# Fitting a nanobody to a pyridoxamine 5'-phosphate oxidase N-terminal domain-containing protein

The starting design is a nanobody (VHH) set against a pyridoxamine 5'-phosphate oxidase N-terminal domain-containing protein from a Cloacimonadota bacterium. Every structure here is a prediction, and every binding outcome is inferred from those structures rather than measured.

Target sequence, possibly a single domain of the protein: MFENIKQEIFSQFKEMQTVFFATCDNERPYVRPMLLLYVNDKFLVATGTEDAKTPQLKINPNFEFCYFIEKDSGHGYIRGTGRVEFIQDIQIRKHFIDKFSYIRHYWQEPEDPSYILLQLHVDSFEYMRPGEQTSEKVQL

Starting nanobody: DVQLVESGGGLVQPGGSLRLSCAASESISLMDAMAWYRQGPGEQRELVAVILLGTITDYADSVKGRFTISRDNAKNMVYLLMSNLRPEDTAVYYCNRPDSGPWGQGTQVTVSS

The predicted pose of the binder on its target:
Amino acid sequence: MFENIKQEIFSQFKEMQTVFFATCDNERPYVRPMLLLYVNDKFLVATGTEDAKTPQLKINPNFEFCYFIEKDSGHGYIRGTGRVEFIQDIQIRKHFIDKFSYIRHYWQEPEDPSYILLQLHVDSFEYMRPGEQTSEKVQL
Amino acid sequence: DVQLVESGGGLVQPGGSLRLSCAASESISLMDAMAWYRQGPGEQRELVAVILLGTITDYADSVKGRFTISRDNAKNMVYLLMSNLRPEDTAVYYCNRPDSGPWGQGTQVTVSS
């Protein structure tokens, strides 16, 4: 195992889970729950063009998410910080529609202009292990 | 892996109501979204309802206003309250995390006059 804490962080993610996702508009933070996708060691979210976060991310691509972890042993969290990429590749967009019925519920065609697929490029994590009171910071 | 067991299905007349239950074998994190799916005869499994954080819900268009998903974390239960049932709601209903396998046995709902 080359990076023990990094592997531990990535092991906490399932293919889909709820996170609290923060964006910024002119120095004002906004946060909301979102479904975070984790596929092939990549983080993604799907959203719509009419969602307020979409124009925010076009101007300022910086994000932070917080994944709260609850276990019988206690509470923890992972904060991931980085920048979004708007995925334009039609084959990738179709793959996610085909793979996730949650996405297919809202958008059936990969070319749908209201369909926004974001890849999250995480630059760093902050990880508090369940049951601990201190966190560790990890640069990627 | 968490085992999920569906129950509460049955035969009901059009316009009737049923409450489906999904029992989890162990605690499921509130951060795990939970969902109901259904599969009708000769059809693909489709998403019916999803719930995030115990309060944020969304539904397939075909069931909006008629079905209600809810979750009781203290009891490790997820529910689907179905009202004003129609023949096209006839299906096997499954509970799971969204887009996750493996699937359980499901519970049969049959809406027939």

Residues are numbered sequentially along each chain, without an antibody numbering scheme. All three binding loops meet the target. In CDR1, Met31 lies along the strand carrying target Thr18, and Asp32 forms a salt bridge with target Lys14. In CDR2, Leu52, Leu53 and Ile56 cover a largely nonpolar patch formed by target Thr18, Phe20, Pro33 and Leu35, while Asp58 reaches target Tyr106. In CDR3, Pro98 rests on target Met16, and Asp99 hydrogen-bonds to the helix at target Ser101 and Tyr102.

Each mutant is compared with its parent, the best design up to that point.

## M31S and D58S

Binder Met31 hydrogen-bonds to target Thr18 through its backbone and packs against target Thr18, Phe20 and Phe68. Binder Asp58 both hydrogen-bonds to and leans on target Tyr106. With serine at both positions, computed binding goes down, and the starting design remains the parent.

Ser31 keeps the backbone bonds, trading the methionine's packing for contact with target Tyr67 and a hydrogen bond to the backbone of target Phe68. Binder Ser29 and Leu30 gain bonds to target Glu70. Ser58 still bonds to target Tyr106 but no longer packs against it, a possible cost that this pair cannot isolate.

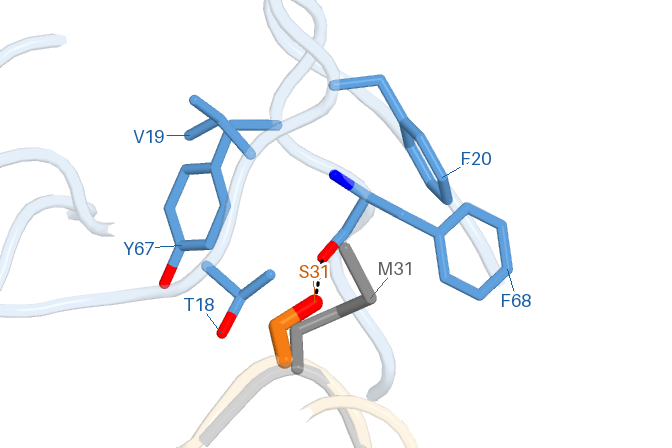
M31S beside target Thr18, Phe20, Tyr67 and Phe68, with the old side chain in gray, the new one in orange and target residues in blue. In every panel, a dashed line is a polar contact in that particular model; the description keeps to bonds found in a majority of the models.

## M31S and A33P

The same serine substitution now accompanies proline in place of binder Ala33, which only grazes target Thr18 and Leu35. This mutant is predicted to bind more tightly and becomes the parent.

Pro33 packs against target Met16, Gln17 and Leu35. Its ring probably fills space that alanine leaves open and may also stiffen CDR1. The Ser31 contacts and the bonds to target Glu70 reappear, suggesting that this rearrangement follows from M31S. Neither mutation is tested alone, so the gain belongs to the pair.

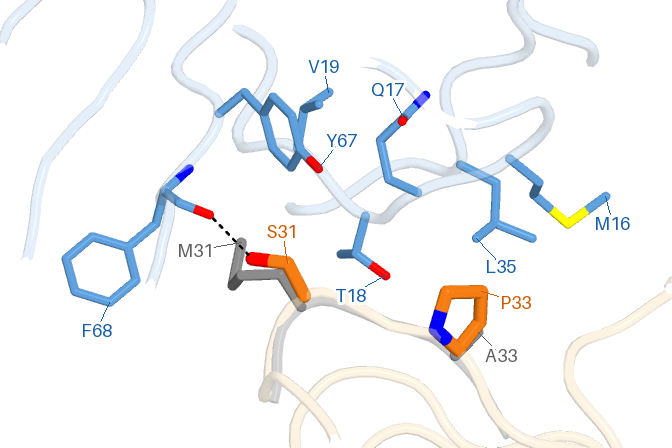
M31S and A33P among target Met16, Gln17, Thr18, Leu35, Tyr67 and Phe68.

## P98Y

Binder Pro98, which sits against target Met16, becomes tyrosine. The model predicts weaker binding, so the proline stays.

Tyr98 touches target Tyr102 as well as Met16, but binder Asp99 loses its packing on target Phe100, and framework Tyr37 loses a hydrogen bond to target Ser101. The large, rigid ring may reach its new partner only by disturbing its neighbors.

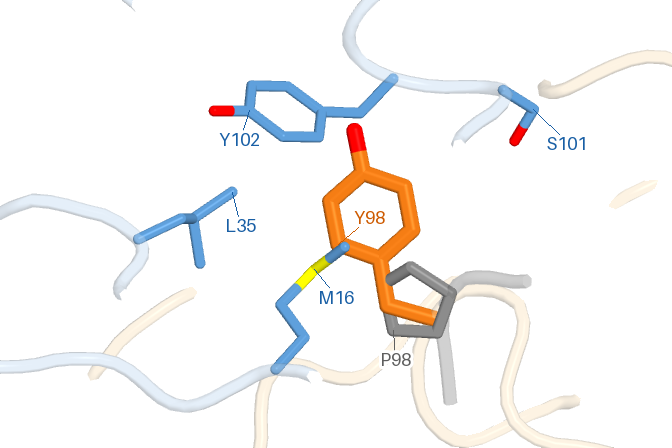
P98Y near target Met16, Leu35, Ser101 and Tyr102.

## S31F and D99L

Two small polar residues become hydrophobic. Binder Ser31 bonds to the backbone of target Thr18 and Phe68, while binder Asp99 packs against target Phe100 and Ser101 and bonds to the latter's side chain and backbone. Computed binding falls steeply, and both mutations are dropped.

No reliable bound structure emerges. Leucine cannot replace the carboxylate's hydrogen bonds, and phenylalanine may crowd CDR1; either could be responsible.

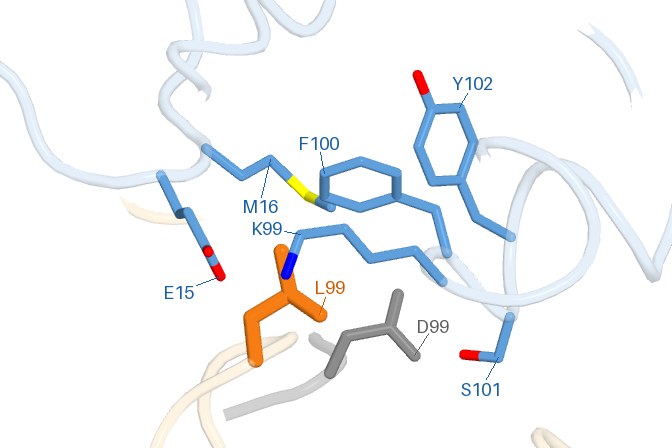
D99L beside target Met16, Phe100, Ser101 and Tyr102.

## L52V and D99S

Here binder Leu52, which packs on target Leu35, shortens to valine, and Asp99 gives way to serine. The mutant is predicted to bind far more weakly than the parent and is set aside.

Val52 hardly reaches target Thr18 or Leu35. Ser99 retains contact with target Phe100 but makes none of the bonds to target Ser101, so polarity alone seems insufficient there. Both sites lose contacts, and both may contribute.

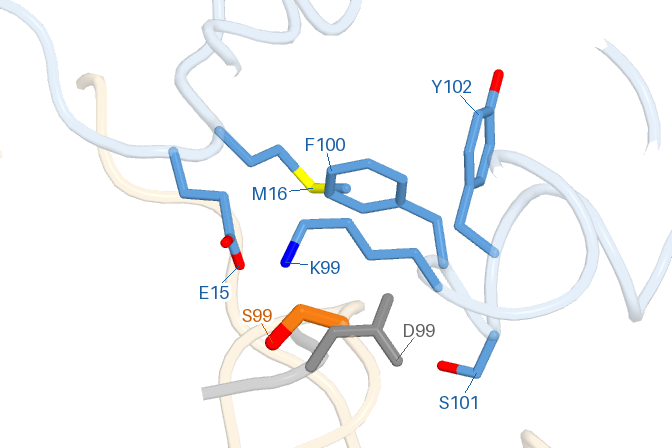
D99S next to target Phe100, Ser101 and Tyr102.

## L30I and D32Y

Binder Leu30 bonds to target Glu70 through its backbone, and binder Asp32 pairs with target Lys14. Replacing them with isoleucine and tyrosine sends computed binding sharply down, leaving the parent in place.

The model cannot place this nanobody with confidence. Isoleucine can offer the same backbone bond, whereas uncharged tyrosine cannot form a salt bridge, making D32Y the likelier cause.

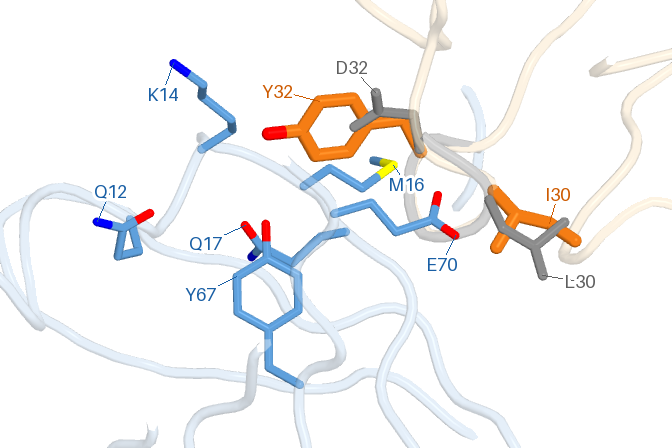
D32Y and L30I with target Lys14, Gln17, Tyr67 and Glu70.

## P33W and R97D

Tryptophan replaces binder Pro33, which nestles against target Met16, Gln17 and Leu35. Aspartate replaces binder Arg97, whose positive charge lies near that of target Lys14. Predicted binding is much weaker, and neither mutation is kept.

There is no dependable complex to inspect. Reversing the charge should in principle relieve repulsion, but tryptophan may be far too large for the proline's niche. The pair leaves the effect of R97D alone unknown.

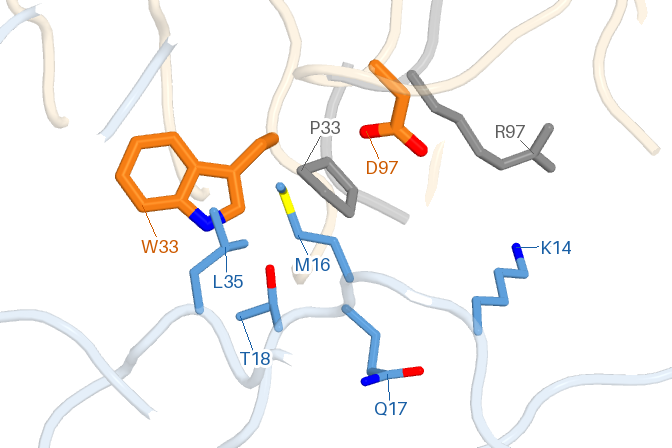
P33W and R97D facing target Lys14, Met16, Gln17 and Leu35.

## L53K and D58G

Binder Leu53 covers target Thr18, Phe20 and Pro33, and Asp58 engages target Tyr106. With lysine and glycine in their places, computed binding drops a long way, so the parent stands.

The binding orientation becomes uncertain. Lysine would bring a charge onto a largely nonpolar surface, and glycine has no side chain to offer the tyrosine. Both are plausible liabilities.

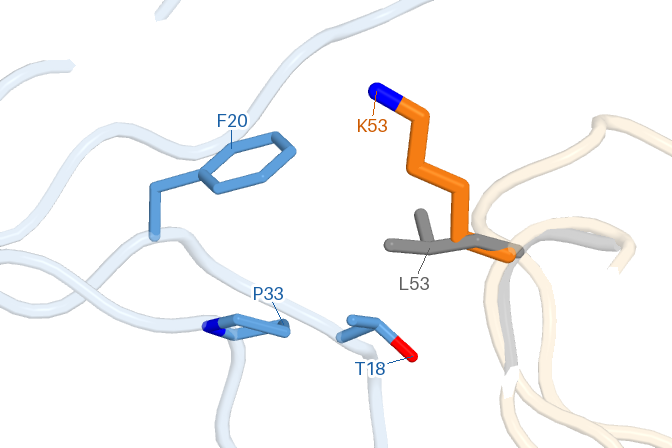
L53K laid onto the parent's pose, beside target Thr18, Phe20 and Pro33.

## L30M and L52M

Methionine replaces two binder leucines: Leu30, with its backbone bond to target Glu70, and Leu52, against target Leu35. Computed binding is essentially unchanged, and the parent is retained.

Both contacts survive, and binder Asp99 adds a bond to the backbone of target Tyr102. A flexible nonpolar chain of similar size apparently serves as well as leucine at these sites.

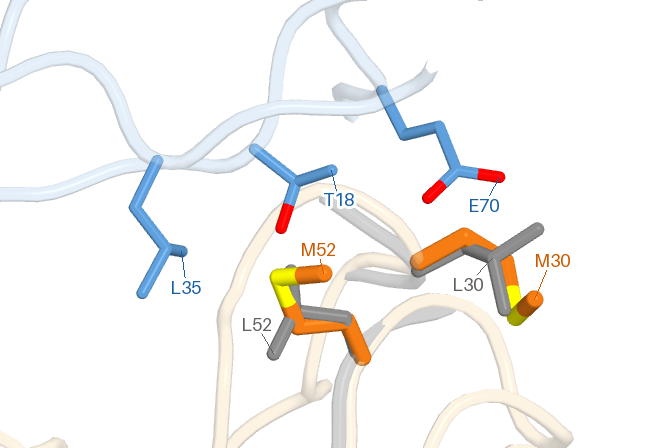
L52M and L30M with target Thr18, Leu35 and Glu70.

## S29T and D32F

Binder Ser29, hydrogen-bonded to target Glu70, becomes threonine, while Asp32, the partner of target Lys14, becomes phenylalanine. The mutant is predicted to bind much more weakly and is discarded.

No convincing docked structure results. Threonine keeps a hydroxyl, but phenylalanine removes the charge. Both aromatic replacements of Asp32 accompany a large loss, which implicates the missing salt bridge or the added bulk without proving either.

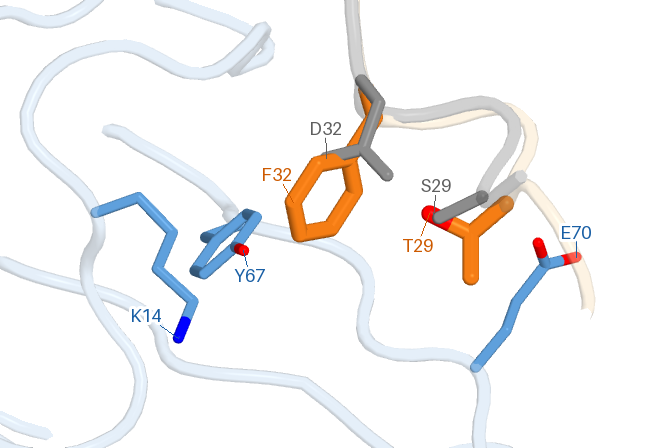
S29T and D32F near target Lys14, Tyr67 and Glu70.

## L52Y and Y59F

Tyrosine takes over from binder Leu52 at target Leu35, and binder Tyr59, whose backbone bonds to target His105, becomes phenylalanine. Computed binding goes down markedly; the parent carries on.

Tyr52 packs against target Thr18, Pro33 and Leu35, and Phe59 keeps the backbone bond. These contacts do not explain the loss, although the bulky ring at 52 may strain the fit.

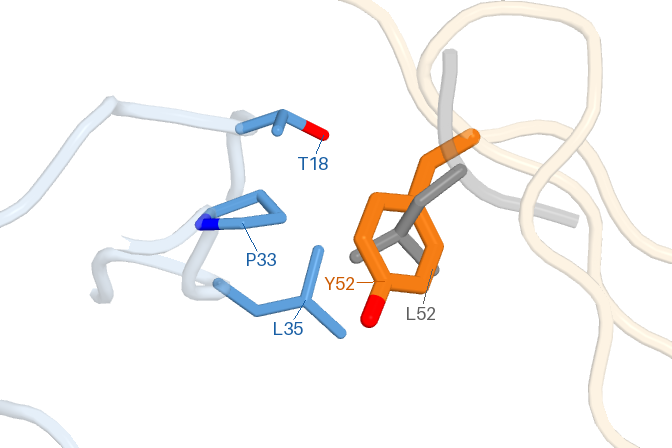
L52Y against target Thr18, Pro33 and Leu35.

## L52V and D58F

Valine again replaces binder Leu52 beside target Leu35, this time with phenylalanine replacing Asp58 at target Tyr106. The pair is predicted to bind more weakly and is not carried forward.

Val52 contacts target Thr18 instead of Leu35, and Phe58 packs on target Tyr102, giving up both interactions with Tyr106. The new contacts apparently fail to repay the old. The decline is milder than with L52V and D99S, hinting that losing Asp99 was costly there.

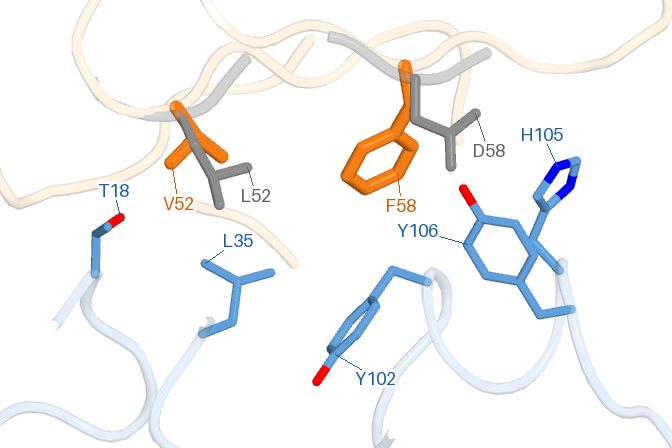
D58F and L52V among target Thr18, Leu35, Tyr102, His105 and Tyr106.

## S31R and D99E

Binder Ser31, tucked against target Tyr67 and Phe68, becomes arginine. Asp99, bonded to target Ser101, lengthens to glutamate. Computed binding plunges, and the parent is kept.

The prediction settles on no trustworthy arrangement. Arginine may fit poorly beside the aromatic residues, and glutamate, despite preserving the charge, may overshoot the aspartate's hydrogen-bond partners.

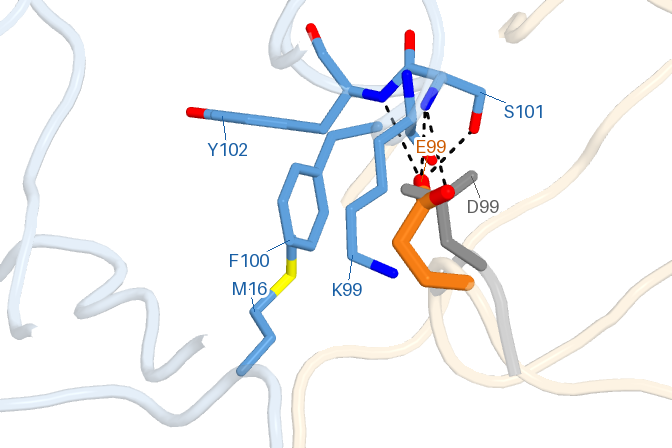
D99E alongside target Met16, Phe100, Ser101 and Tyr102.

## P98L

Leucine replaces binder Pro98 on target Met16. Computed binding goes up, and this mutant becomes the parent.

Like tyrosine, Leu98 spans target Met16 and Tyr102, and the bond from binder Tyr37 to target Ser101 is again lost, so neither feature explains their opposite outcomes. The difference may lie with binder Asp99, which now keeps target Phe100, adds packing on target Met16 and bonds to the backbone of target Tyr102. Leucine seems to fill the space while leaving its neighbor well seated.

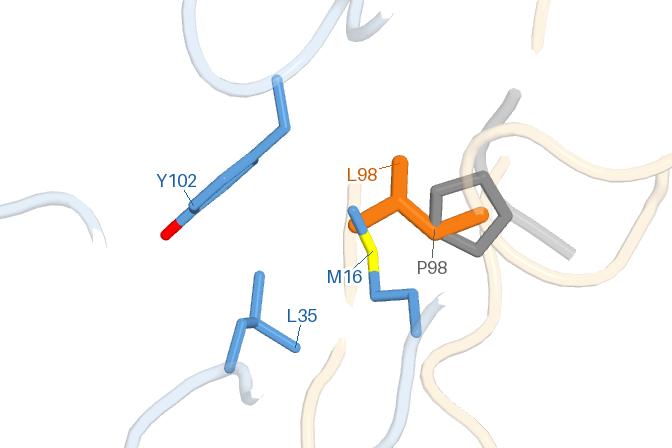
P98L with target Met16, Leu35 and Tyr102.

## L52H and D58A

Histidine replaces binder Leu52 at target Leu35, and alanine replaces Asp58 at target Tyr106. Relative to the new parent, the mutant is predicted to bind far more weakly, and it is dropped.

His52 packs on and hydrogen-bonds to target Thr18 but leaves Leu35, while Ala58 scarcely reaches target Tyr106. The new polar bond probably cannot compensate for what is lost at the two sites.

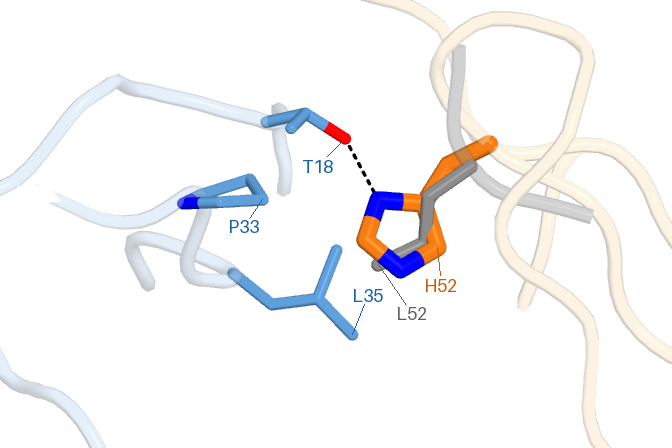
L52H near target Thr18, Pro33 and Leu35.

## L30I

Binder Leu30, linked by its backbone to target Glu70, now changes to isoleucine on its own. Predicted binding holds level, so the parent keeps its leucine.

Ile30 preserves the bond and adds contact with target Phe68, to no evident benefit. This tolerance, though seen in a slightly different parent, points further toward D32Y as the cause of the earlier loss with L30I and D32Y.

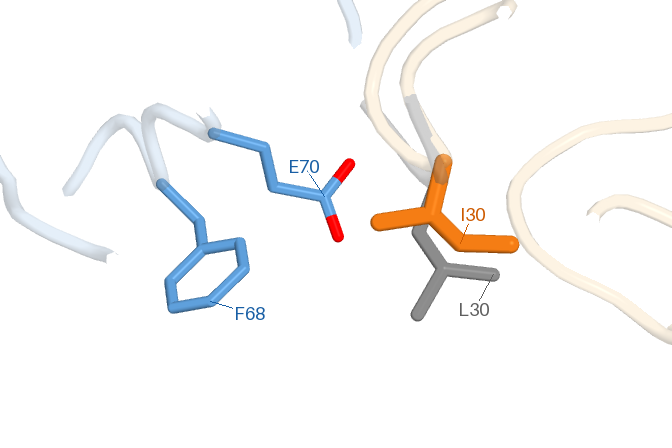
L30I beside target Phe68 and Glu70.

## L52I and G54L

Binder Leu52, on target Leu35, becomes isoleucine, and Gly54, which has no consistent target contact, becomes leucine. The mutant is predicted to bind more tightly, and both mutations are kept.

Ile52 packs against target Thr18 and Leu35 together, which valine did not manage. Leu54 still makes no lasting contact, though it could influence the shape of CDR2. The broader packing at 52 is a plausible explanation, but the two effects are not separated.

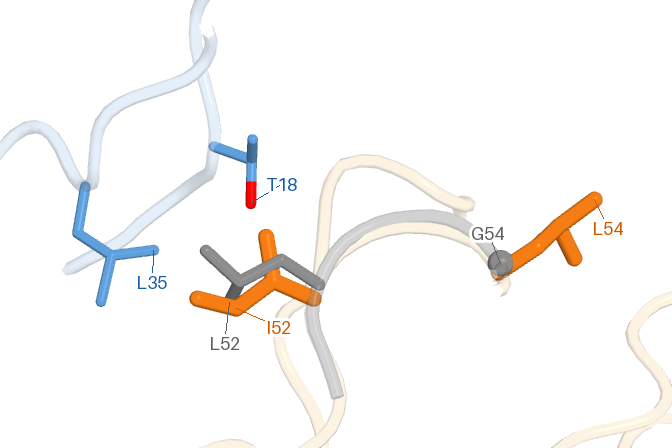
L52I with target Thr18 and Leu35.

## The resulting design and the target's preferences

The best design overall carries M31S, A33P, L52I, G54L and P98L. It is predicted to bind far more tightly than the starting nanobody, with a confidently modelled interface.

Final nanobody: DVQLVESGGGLVQPGGSLRLSCAASESISLSDPMAWYRQGPGEQRELVAVIILLTITDYADSVKGRFTISRDNAKNMVYLLMSNLRPEDTAVYYCNRLDSGPWGQGTQVTVSS

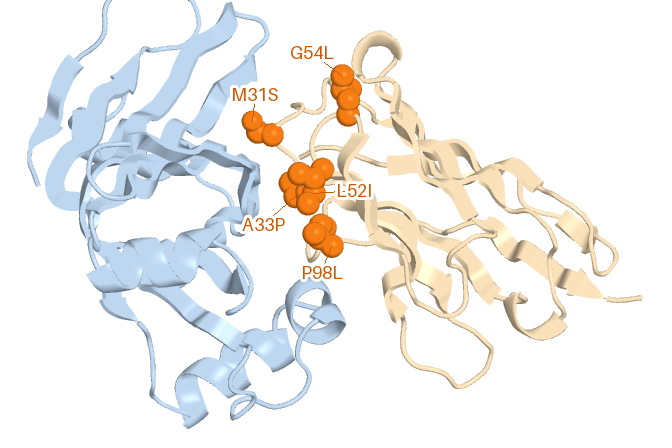
The final complex, with the target in pale blue, the binder in pale orange and side chains that differ from the start as orange spheres.

The predictions favor moderately sized nonpolar side chains over the target's strands: binder Pro33 against target Met16, Gln17 and Leu35, Ile52 across target Thr18 and Leu35, and Leu53 and Ile56 around target Pro33. Binder Leu98 extends this cover from target Met16 to Tyr102. In CDR1, a small serine at 31 accompanies bonds to target Thr18 and Phe68 and lets the neighboring residues reach target Glu70, while position 30 accepts leucine, isoleucine or methionine.

Around this core, the predictions favor keeping three binder aspartates: Asp32 for target Lys14, Asp58 for target Tyr106, and Asp99 for target Ser101 and Tyr102. Every mutant replacing one has weaker computed binding, although each also carries a second mutation.

The predictions disfavor tyrosine at binder position 98 and, on evidence from paired mutations, aromatic rings at 31, 32, 33 or 52, valine at 52, and positive charges at 31 or 53. They favor side chains that fill the available space while leaving the surrounding hydrogen bonds intact.